Substitutions in a minibinder against QueH

The target was the epoxyqueuosine reductase QueH from Thermotoga.

Target sequence: MLIHVCCAPDLLTTLFHVKDAEFFFYNPNIQPPLEYRKREDAVRIVASYFSLKVIFGEYSVDEVKRWYSIVRDYRDLGEGSERCRRCISFLLERTAQEALKRGYNFFSTTLLASPKKDLSMIEEIGRVLEKKYGVVFYFKNFRKKGAYQEGVRLSRELGIYRQNYCGCVFSLLERKRRKPHVEASRENNSL

Starting binder sequence: QRSPAAFSRAARRAIRRLVREWDRRYPGGRDFPQNREFLRLILQIALDEGVSPRDLRELFRHFF

Predicted structure:
């Protein structure tokens, strides 16, 4: 089974449910490049600690442009919108293609460990890609049976970098506005 | 408010200023993940999505 990796904390949570998998760190949705490196370095620490096999996918200007071309036409406001559906579809399609190329029968994602993701939406995406590529989408709530709490504990013990936004420039800008929300919402009143 | 041309000029000046500041910090080359091409791309995406030229400084801070 090939498992897409979004970040180290969700990988740690996922490991309580899946042990004999290969992992695929592919995230052109993460900006800026320094944030991508912080998340990549954290995944390398986890991979070393647990002796995981991890494929590190392309992160380049061209790959970020491909991602942007997919999400730019979906002018939704905020996280969890059609923009995010397109983003996840982009990541999982590449994962399904890589799984097929390597002869895997199954693919999945550590996004199923995230408390902030819509699992029904991810399942829908996975089933479409399963039909398209002939690779089974392994759907499971990876947070169950205390896995989330143990993932948080291990993340702290290992000193793992914890992200504070989804990863894209849109979520980064939305996080900035959220912190001064009162001031941002009063901008119309101050003019 | 500002005309589209005035906004575009302000945006171009803001990008140029930040790129010059980047070049001062990393003379002689580019390293992934601190690639100059990524800087220009992300700043341009932010502008295309309605971030003001003034607010580009905040985004730029995340490149360091």
């Amino acid at each position: 089974m090939l498992i897409h990796v979004c970040c180290a904390p969700d990988l740690l949570t996922t490991l309580f449910h899946v042990k004999d998998a290969e992992f695929f760190f592919y995230n052109p949705n993460i900006q800026p490049p320094l944030e991508y490196r912080k998340r990549e370095d954290a995944v390398r620490i986890v991979a070393s600690y647990f002796s995981l096999k991890v494929i590190f996918g392309e992160y380049s200007v061209d790959e970020v442009k491909r991602w942007y071309s997919i999400v730019r036409d979906y002018r939704d406001l905020g996280e969890g919108s059609e923009r995010c559906r397109r983003c996840i579809s982009f990541l999982l399609e590449r994962t399904a293609q890589e799984a097929l190329k390597r002869g895997y029968n199954f693919f999945s994602t550590t996004l199923l460990a995230s408390p902030k993701k819509d699992l029904s939406m991810i399942e829908e995406i996975g089933r479409v890609l399963e039909k398209k590529y002939g690779v089974v989408f392994y759907f499971k709530n990876f947070r169950k049976k205390g896995a989330y709490q143990e993932g948080v504990r291990l993340s702290r013990e290992l000193g793992i970098y914890r992200q504070n936004y989804c990863g894209c420039v849109f979520s980064l800008l939305e996080r900035k506005r959220r912190k001064p929300h009162v001031e941002a919402s009063r901008e119309n009143n101050s003019l | 408010q500002r005309s589209p041309a005035a906004f575009s000029r302000a945006a171009r000046r803001a990008i140029r200023r930040l790129v010059r500041e980047w070049d001062r910090r990393y003379p002689g080359g580019r390293d992934f993940p601190q690639n100059r091409e990524f800087l220009r791309l992300i700043l341009q995406i932010a502008l295309d999505e309605g971030v003001s030229p003034r607010d580009l400084r905040e985004l730029f801070r995340h490149f360091f």

Every structure and outcome here is a computed prediction, and no affinity was measured.

1. P33R+I45M+H62L changed a loop and two helices. The binder's Pro33 had no regular partner, Ile45 in helix 2 lay against target Tyr68, Val169 and Phe170, and His62 in helix 3 touched target Leu172. For predicted binding, the combination was harmful. The variant could not be placed reliably on the target, so no contacts were available to single out a culprit.

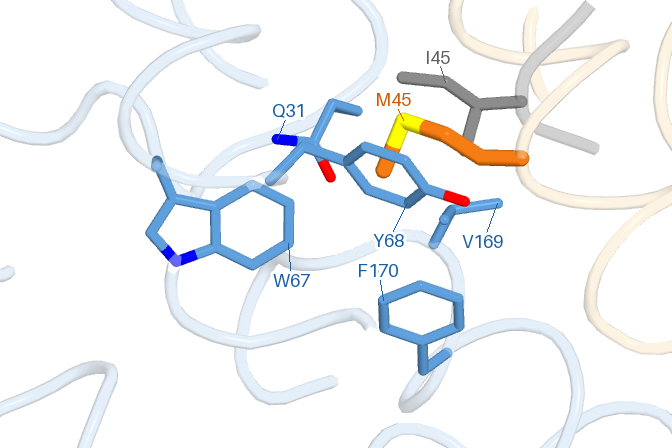
I45M beside target Tyr68, Val169 and Phe170, with the old side chain gray, the new one orange and target residues blue. Only one of the repeated predictions is pictured each time, with dashes for its possible hydrogen bonds; the text goes by what most predictions agree on, which may be fewer bonds.

2. F38L replaced a helix 2 ring that rested against target Pro33, Tyr59, Ser60, Val61 and Val64. Once it was introduced, the predicted interaction weakened, and the starting design stayed the incumbent. No dependable binding arrangement emerged. Leucine is also hydrophobic, but its branched shape may cover this patch less well than a flat ring.

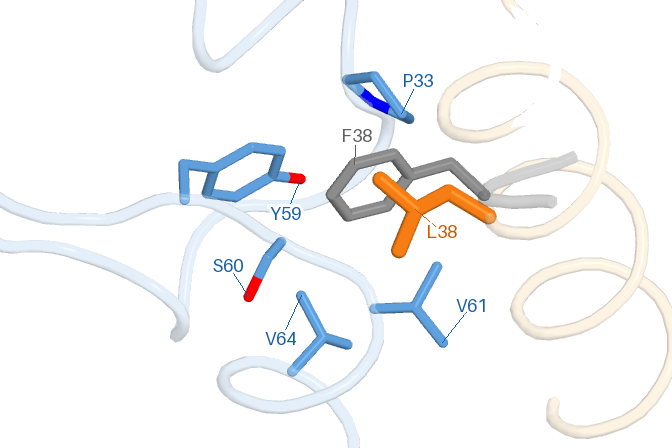
F38L with target Pro33, Tyr59, Ser60, Val61 and Val64.

3. Q1M+I45M+D55E altered Ile45, against target Tyr68, Val169 and Phe170, along with the terminal Gln1 and helix 3's Asp55, neither of which had a lasting contact. The set was predicted to make the binder more potent, and this variant became the incumbent. Met1 stayed free, Met45 added target Trp67 to the old partners, and Glu55 formed a salt bridge with target Arg177. The binder's unchanged Asp48 also gained hydrogen bonds with target Tyr68 and Arg75. Longer reach at 45 and 55 plausibly helped, though neither was tested alone.

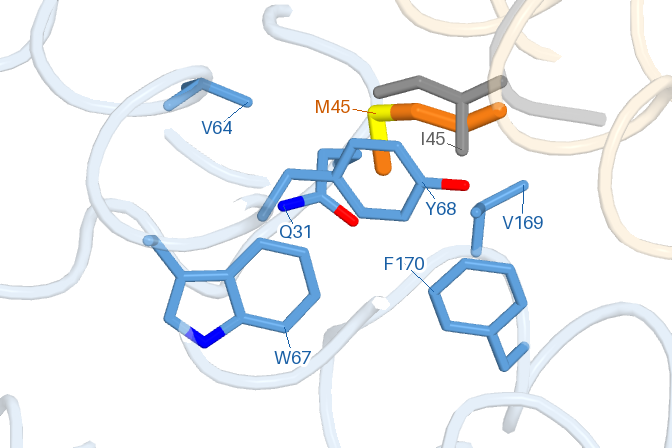
I45M among target Trp67, Tyr68, Val169 and Phe170.

4. D48E lengthened the helix 2 aspartate that hydrogen-bonded to target Tyr68 and lay against target Arg75, bonding to it through the backbone. Predicted binding deteriorated sharply, and the variant had no reliable placement. Since the charge was unchanged, the site probably depended on aspartate's exact length.

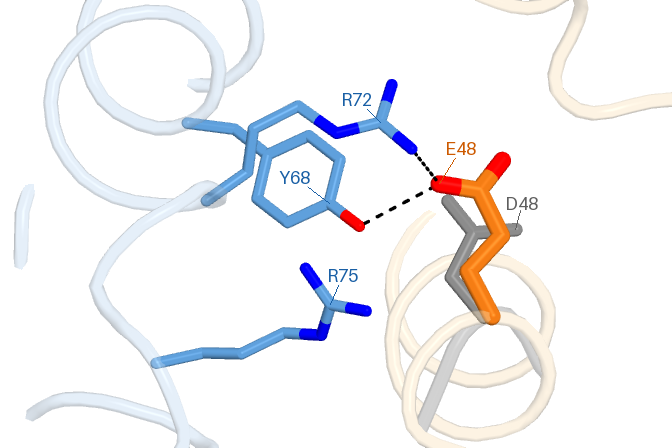
D48E near target Tyr68, Arg72 and Arg75.

5. D48F+E55I+F63H replaced Asp48, bonded to target Tyr68 and Arg75; Glu55, paired with target Arg177; and helix 3's Phe63, against target Pro32 and Pro33. The variant's predicted affinity was far lower than the incumbent's. No trustworthy complex was obtained. Removing both carboxylates and making a hydrophobic contact more polar could each have contributed.

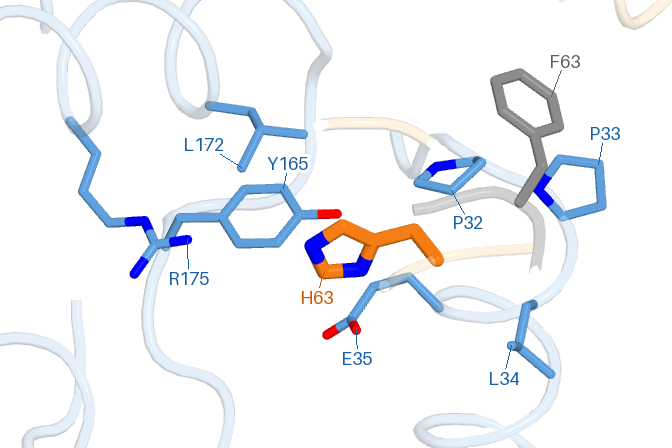
F63H near target Pro32, Pro33, Leu34 and Leu172.

6. E49A shortened a helix 2 glutamate that touched target Asp76 and Phe170, formed a salt bridge with target Arg177, and sat close to target Glu174. For modelled binding, the substitution was beneficial, and it was carried forward. Ala49 kept only the Phe170 contact. Taking a negative charge away from the acidic Asp76 and Glu174 apparently outweighed losing the salt bridge.

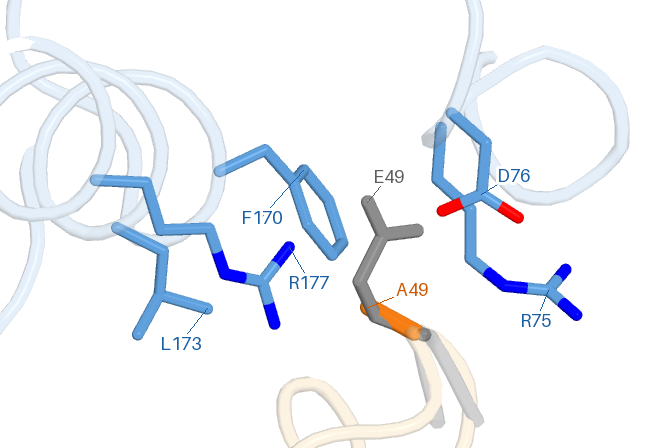
E49A with target Asp76, Phe170 and Arg177.

7. F38Y added a hydroxyl to the ring lying against target Pro33, Tyr59, Ser60 and Val61. With it in place, the predicted interaction weakened greatly. Tyr38 traded Ser60 for Val64, and the binder's Ile42 lost target Val169. The hydroxyl found no hydrogen-bond partner, so it may have been costly to bury or made the ring too long for the site.

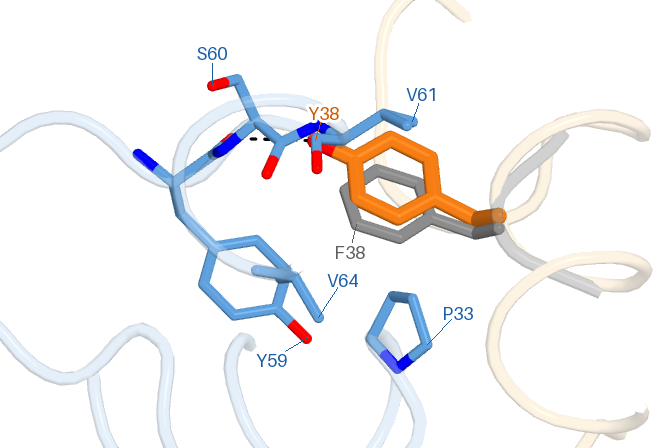
F38Y with target Pro33, Tyr59, Val61 and Val64.

8. V51A trimmed a valine in the loop between helices 2 and 3 that rested on target Leu173. It was predicted to render the binder more potent, and joined the incumbent. Ala51 only grazed target Leu173 and Arg177. The contacts did not explain the gain, although a smaller residue may have let the loop settle more comfortably.

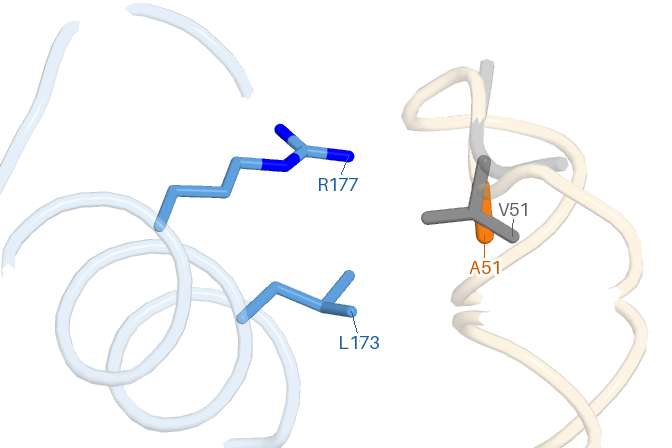
V51A beside target Leu173 and Arg177.

9. G50E+E55Q+H62W changed three binder residues. Loop Gly50 brushed target Arg177, Glu55 met target Leu173 and paired with Arg177, and His62 touched target Pro32, Leu172 and Lys176, hydrogen-bonding to the lysine. Computed binding deteriorated. Glu50 found no partner, Gln55 kept Leu173 without the salt bridge, and Trp62 reached target Tyr165 but left Lys176. The lost charge pair or the loss of a flexible loop glycine could have been responsible.

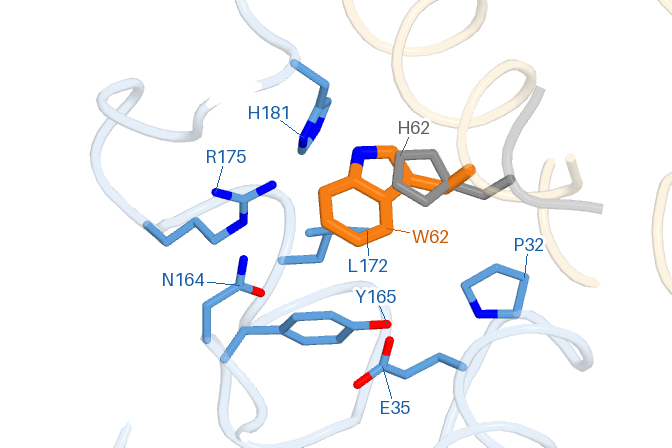
H62W near target Pro32, Tyr165 and Leu172.

10. F32H+L41V+E58Y replaced loop Phe32, then without a regular partner; helix 2's Leu41, against target Val64 and Lys65; and helix 3's Glu58, salt-bridged to target Lys176. The variant's expected affinity was lower than the incumbent's. His32 stayed free, Val41 swapped Val64 for Val61, and Tyr58 touched target Leu172 and Lys176 without the charge pair. The binder's Ile42 also lost target Pro32 and Val169. Valine's shorter reach and poorer fit to helices may have added to the cost of the missing salt bridge.

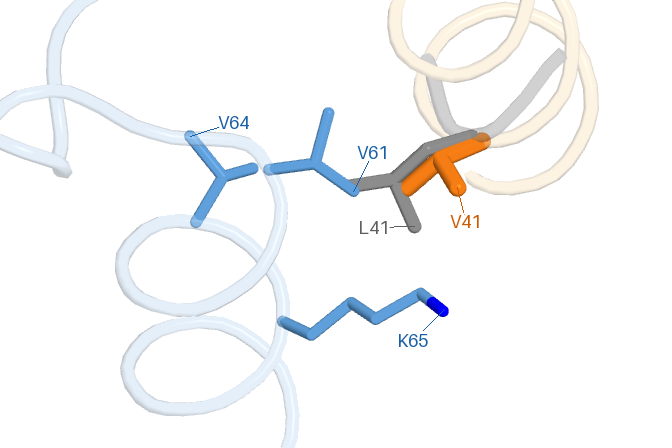
L41V with target Val61, Val64 and Lys65.

11. F38H put a smaller, more polar ring at the position touching target Pro33, Tyr59, Ser60, Val61 and Val64. For predicted binding, it was essentially inconsequential, and the incumbent kept Phe38. His38 retained Pro33, Tyr59 and Val61. Alongside the leucine and tyrosine results, this suggested that a compact, flat ring mattered more than hydrophobicity alone.

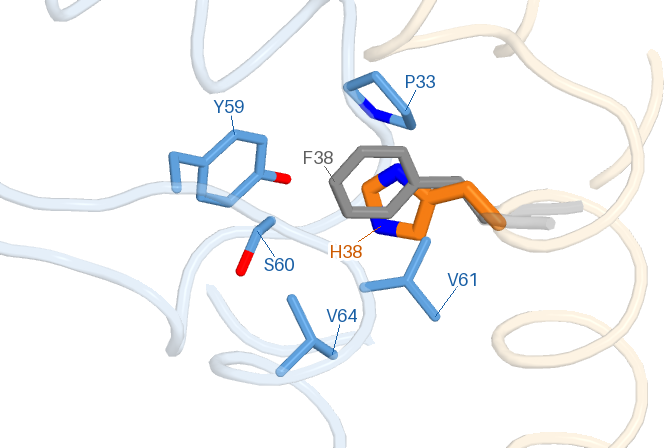
F38H with target Pro33, Tyr59 and Val61.

12. N35M changed a loop asparagine with no lasting hold on the target. Once it was introduced, the modelled interaction weakened. Met35 reached target Pro33 and the binder's Met45 gained target Val64, while its Glu37 lost target Val61. These shifts offered no clear explanation; asparagine may have better supported the loop leading into helix 2.

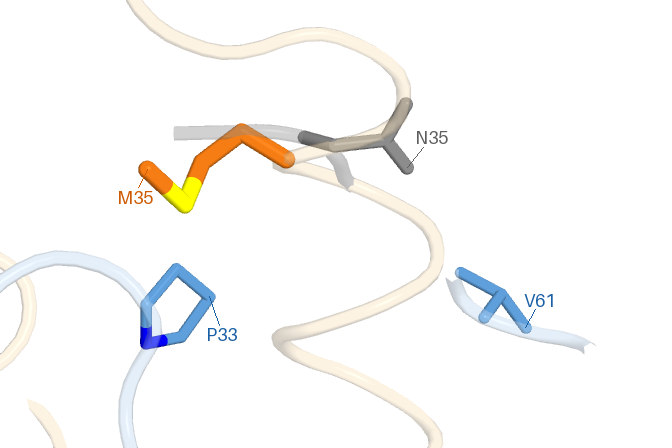
N35M near target Pro33 and Val61.

13. F38M+A49E+H62D altered Phe38, on the patch around target Tyr59; Ala49, against target Phe170; and His62, beside target Pro32, Leu172 and Lys176. The set was predicted to leave the binder less potent than the incumbent. Met38 kept the ring's partners, Glu49 formed a salt bridge with target Arg177, and Asp62 formed one with Lys176 but lost Leu172. The added charge pairs were not enough, consistent with the earlier preference for alanine at 49, though the other substitutions may have shared the blame.

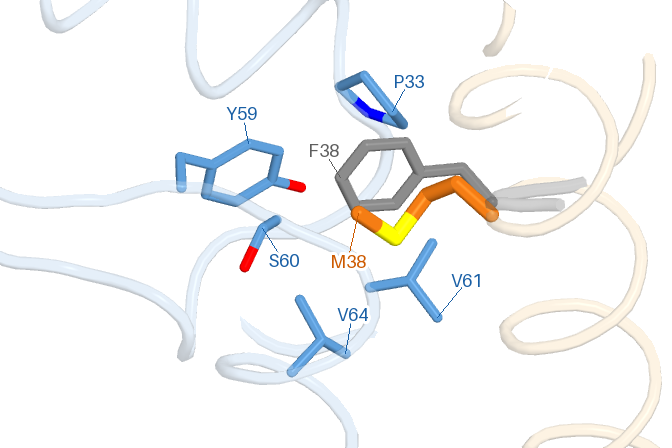
F38M with target Pro33, Tyr59, Ser60, Val61 and Val64.

14. E37Q+A46V+L59F changed helix 2's Glu37, touching target Val61; Ala46 in the same helix, skimming target Val169 and Leu173; and helix 3's Leu59, against Val169. Predicted binding deteriorated severely. Gln37 kept its contact, Val46 pressed on both its neighbours, and Phe59 added target Leu172. Meanwhile the binder's Ile42 lost Val169, and its His62 lost target Pro32 and Leu172. Enlarging two residues around Val169 may have crowded that spot and displaced nearby side chains.

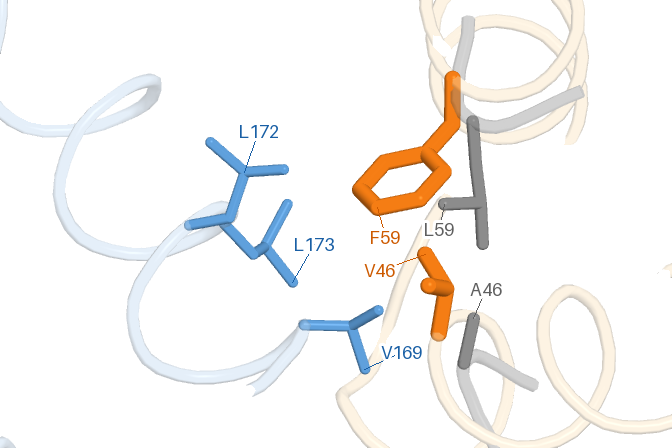
L59F and A46V with target Val169, Leu172 and Leu173.

15. F32Y+F38M+F63S replaced the unengaged Phe32, Phe38 on the patch around target Tyr59, and Phe63 against target Pro32 and Pro33. The variant's computed affinity was lower than the incumbent's. Tyr32 stayed free, Met38 lost target Pro33, and Ser63 exchanged both prolines for a backbone-to-backbone hydrogen bond with target Leu34. The binder's Ile42 and His62 also shed contacts. Removing two rings from the proline surface was a plausible cause.

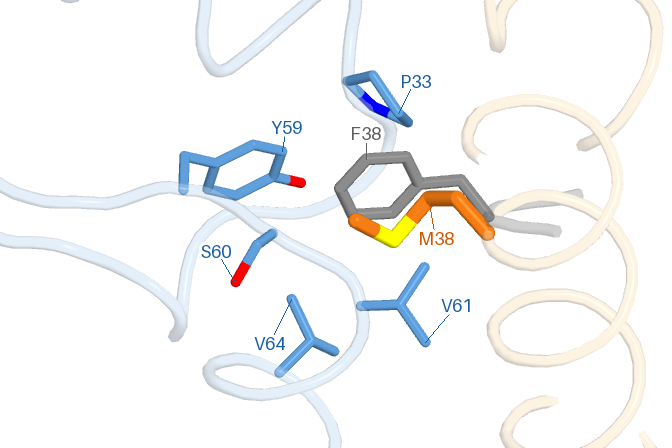
F38M near target Pro33, Tyr59, Val61 and Val64.

16. L47A shortened a helix 2 leucine that made no consistent target contact. For predicted binding, it made little difference, and was not kept. Ala47 was equally uninvolved, and only small contact gains appeared elsewhere, as would suit a position outside the interface.

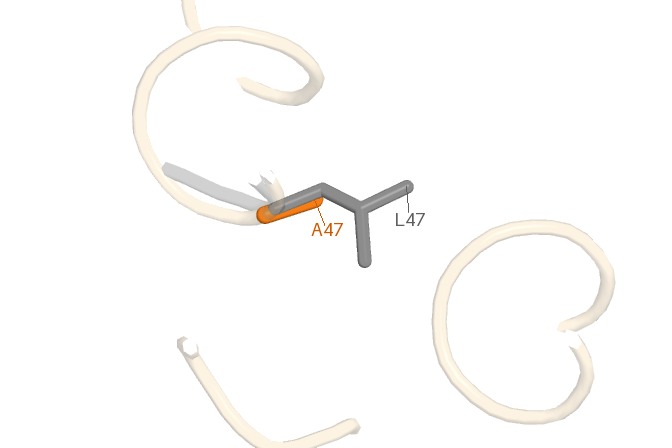
L47A, with no target residue close enough to be drawn.

17. R40M+I42L+H62L changed helix 2's Arg40, which had no regular partner; Ile42, against target Gln31, Pro32 and Val169; and His62, which touched target Pro32 and Leu172 and hydrogen-bonded to Lys176. With these substitutions, the predicted interaction strengthened, giving a new incumbent. Met40 remained free, Leu42 kept the same partners, and Leu62 made only glancing contacts. The binder's Phe32 gained target Ser60 and Val61. Leucine may have fitted the helix and site better at 42, but no substitution was isolated, and H62L had also appeared in the unfavorable first variant.

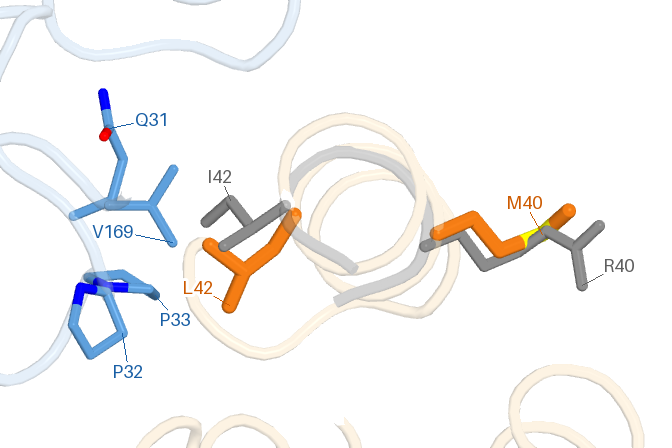
I42L and R40M, with target Gln31, Pro32, Pro33 and Val169.

18. N35E+D48G+A49Q replaced Asn35, which brushed target Val61; Asp48, bonded to target Tyr68 and Arg75; and Ala49, against target Phe170. The set was predicted to make the binder far less potent than the incumbent. Glu35 had no partner, and Gly48 kept the backbone bond to Arg75 but lost Tyr68. Gln49 gained hydrogen bonds to target Glu174 and the backbone of Arg75. These apparently could not make up for the other changes, with the missing aspartate and a helix-loosening glycine the likeliest costs.

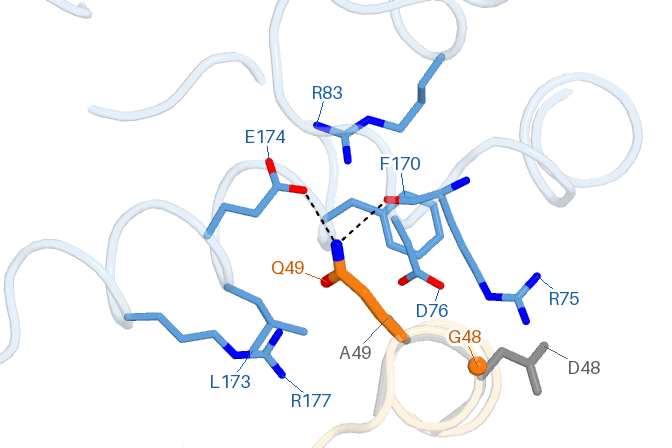
A49Q and D48G near target Arg75, Phe170 and Glu174.

The best design overall was variant 17, which carried Q1M+R40M+I42L+M45 (from I45M) together with E49A+V51A+D55E+H62L. Its modelled interface was confident, and its predicted binding was far better than that of the starting design.

Final binder sequence: MRSPAAFSRAARRAIRRLVREWDRRYPGGRDFPQNREFLMLLLQMALDAGASPRELRELFRLFF

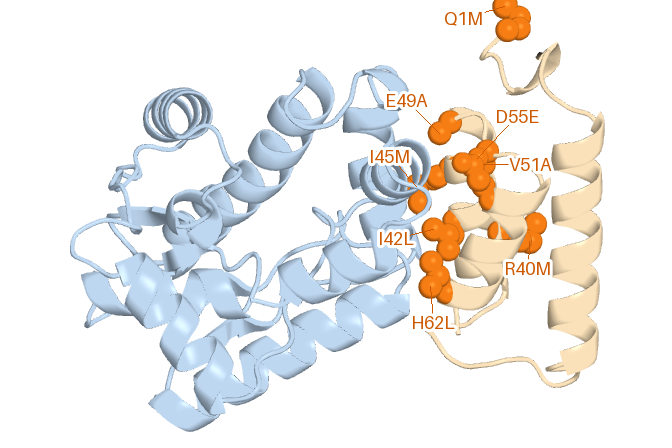
The final complex, with the target pale blue, the binder pale orange and side chains that differ from the start shown as orange spheres.

The predictions favored a hydrophobic face on helix 2. Binder position 38 suited a compact ring, phenylalanine or histidine, against target Pro33, Tyr59 and Val61. Leu41 covered target Val64 and Lys65, Leu42 met target Gln31, Pro32 and Val169, and Met45 stretched across to target Tyr68 and Phe170. From helix 3, Leu59 touched Val169 and Phe63 touched target Pro33. Apart from position 38, these preferences rested on contacts and combined substitutions.

The favored polar anchors were the binder's Asp48, bonded to target Tyr68 and Arg75, and, less certainly, Glu55, paired with target Arg177. Small alanines were preferred at binder positions 49 and 51, beside target Phe170 and Leu173. The predictions argued against leucine or tyrosine at 38, methionine at 35, glutamate at 49 and replacing Asp48, even with glutamate. Extra bulk at 46 and 59 was also suspect. Added contacts or salt bridges alone were a poor guide to predicted binding.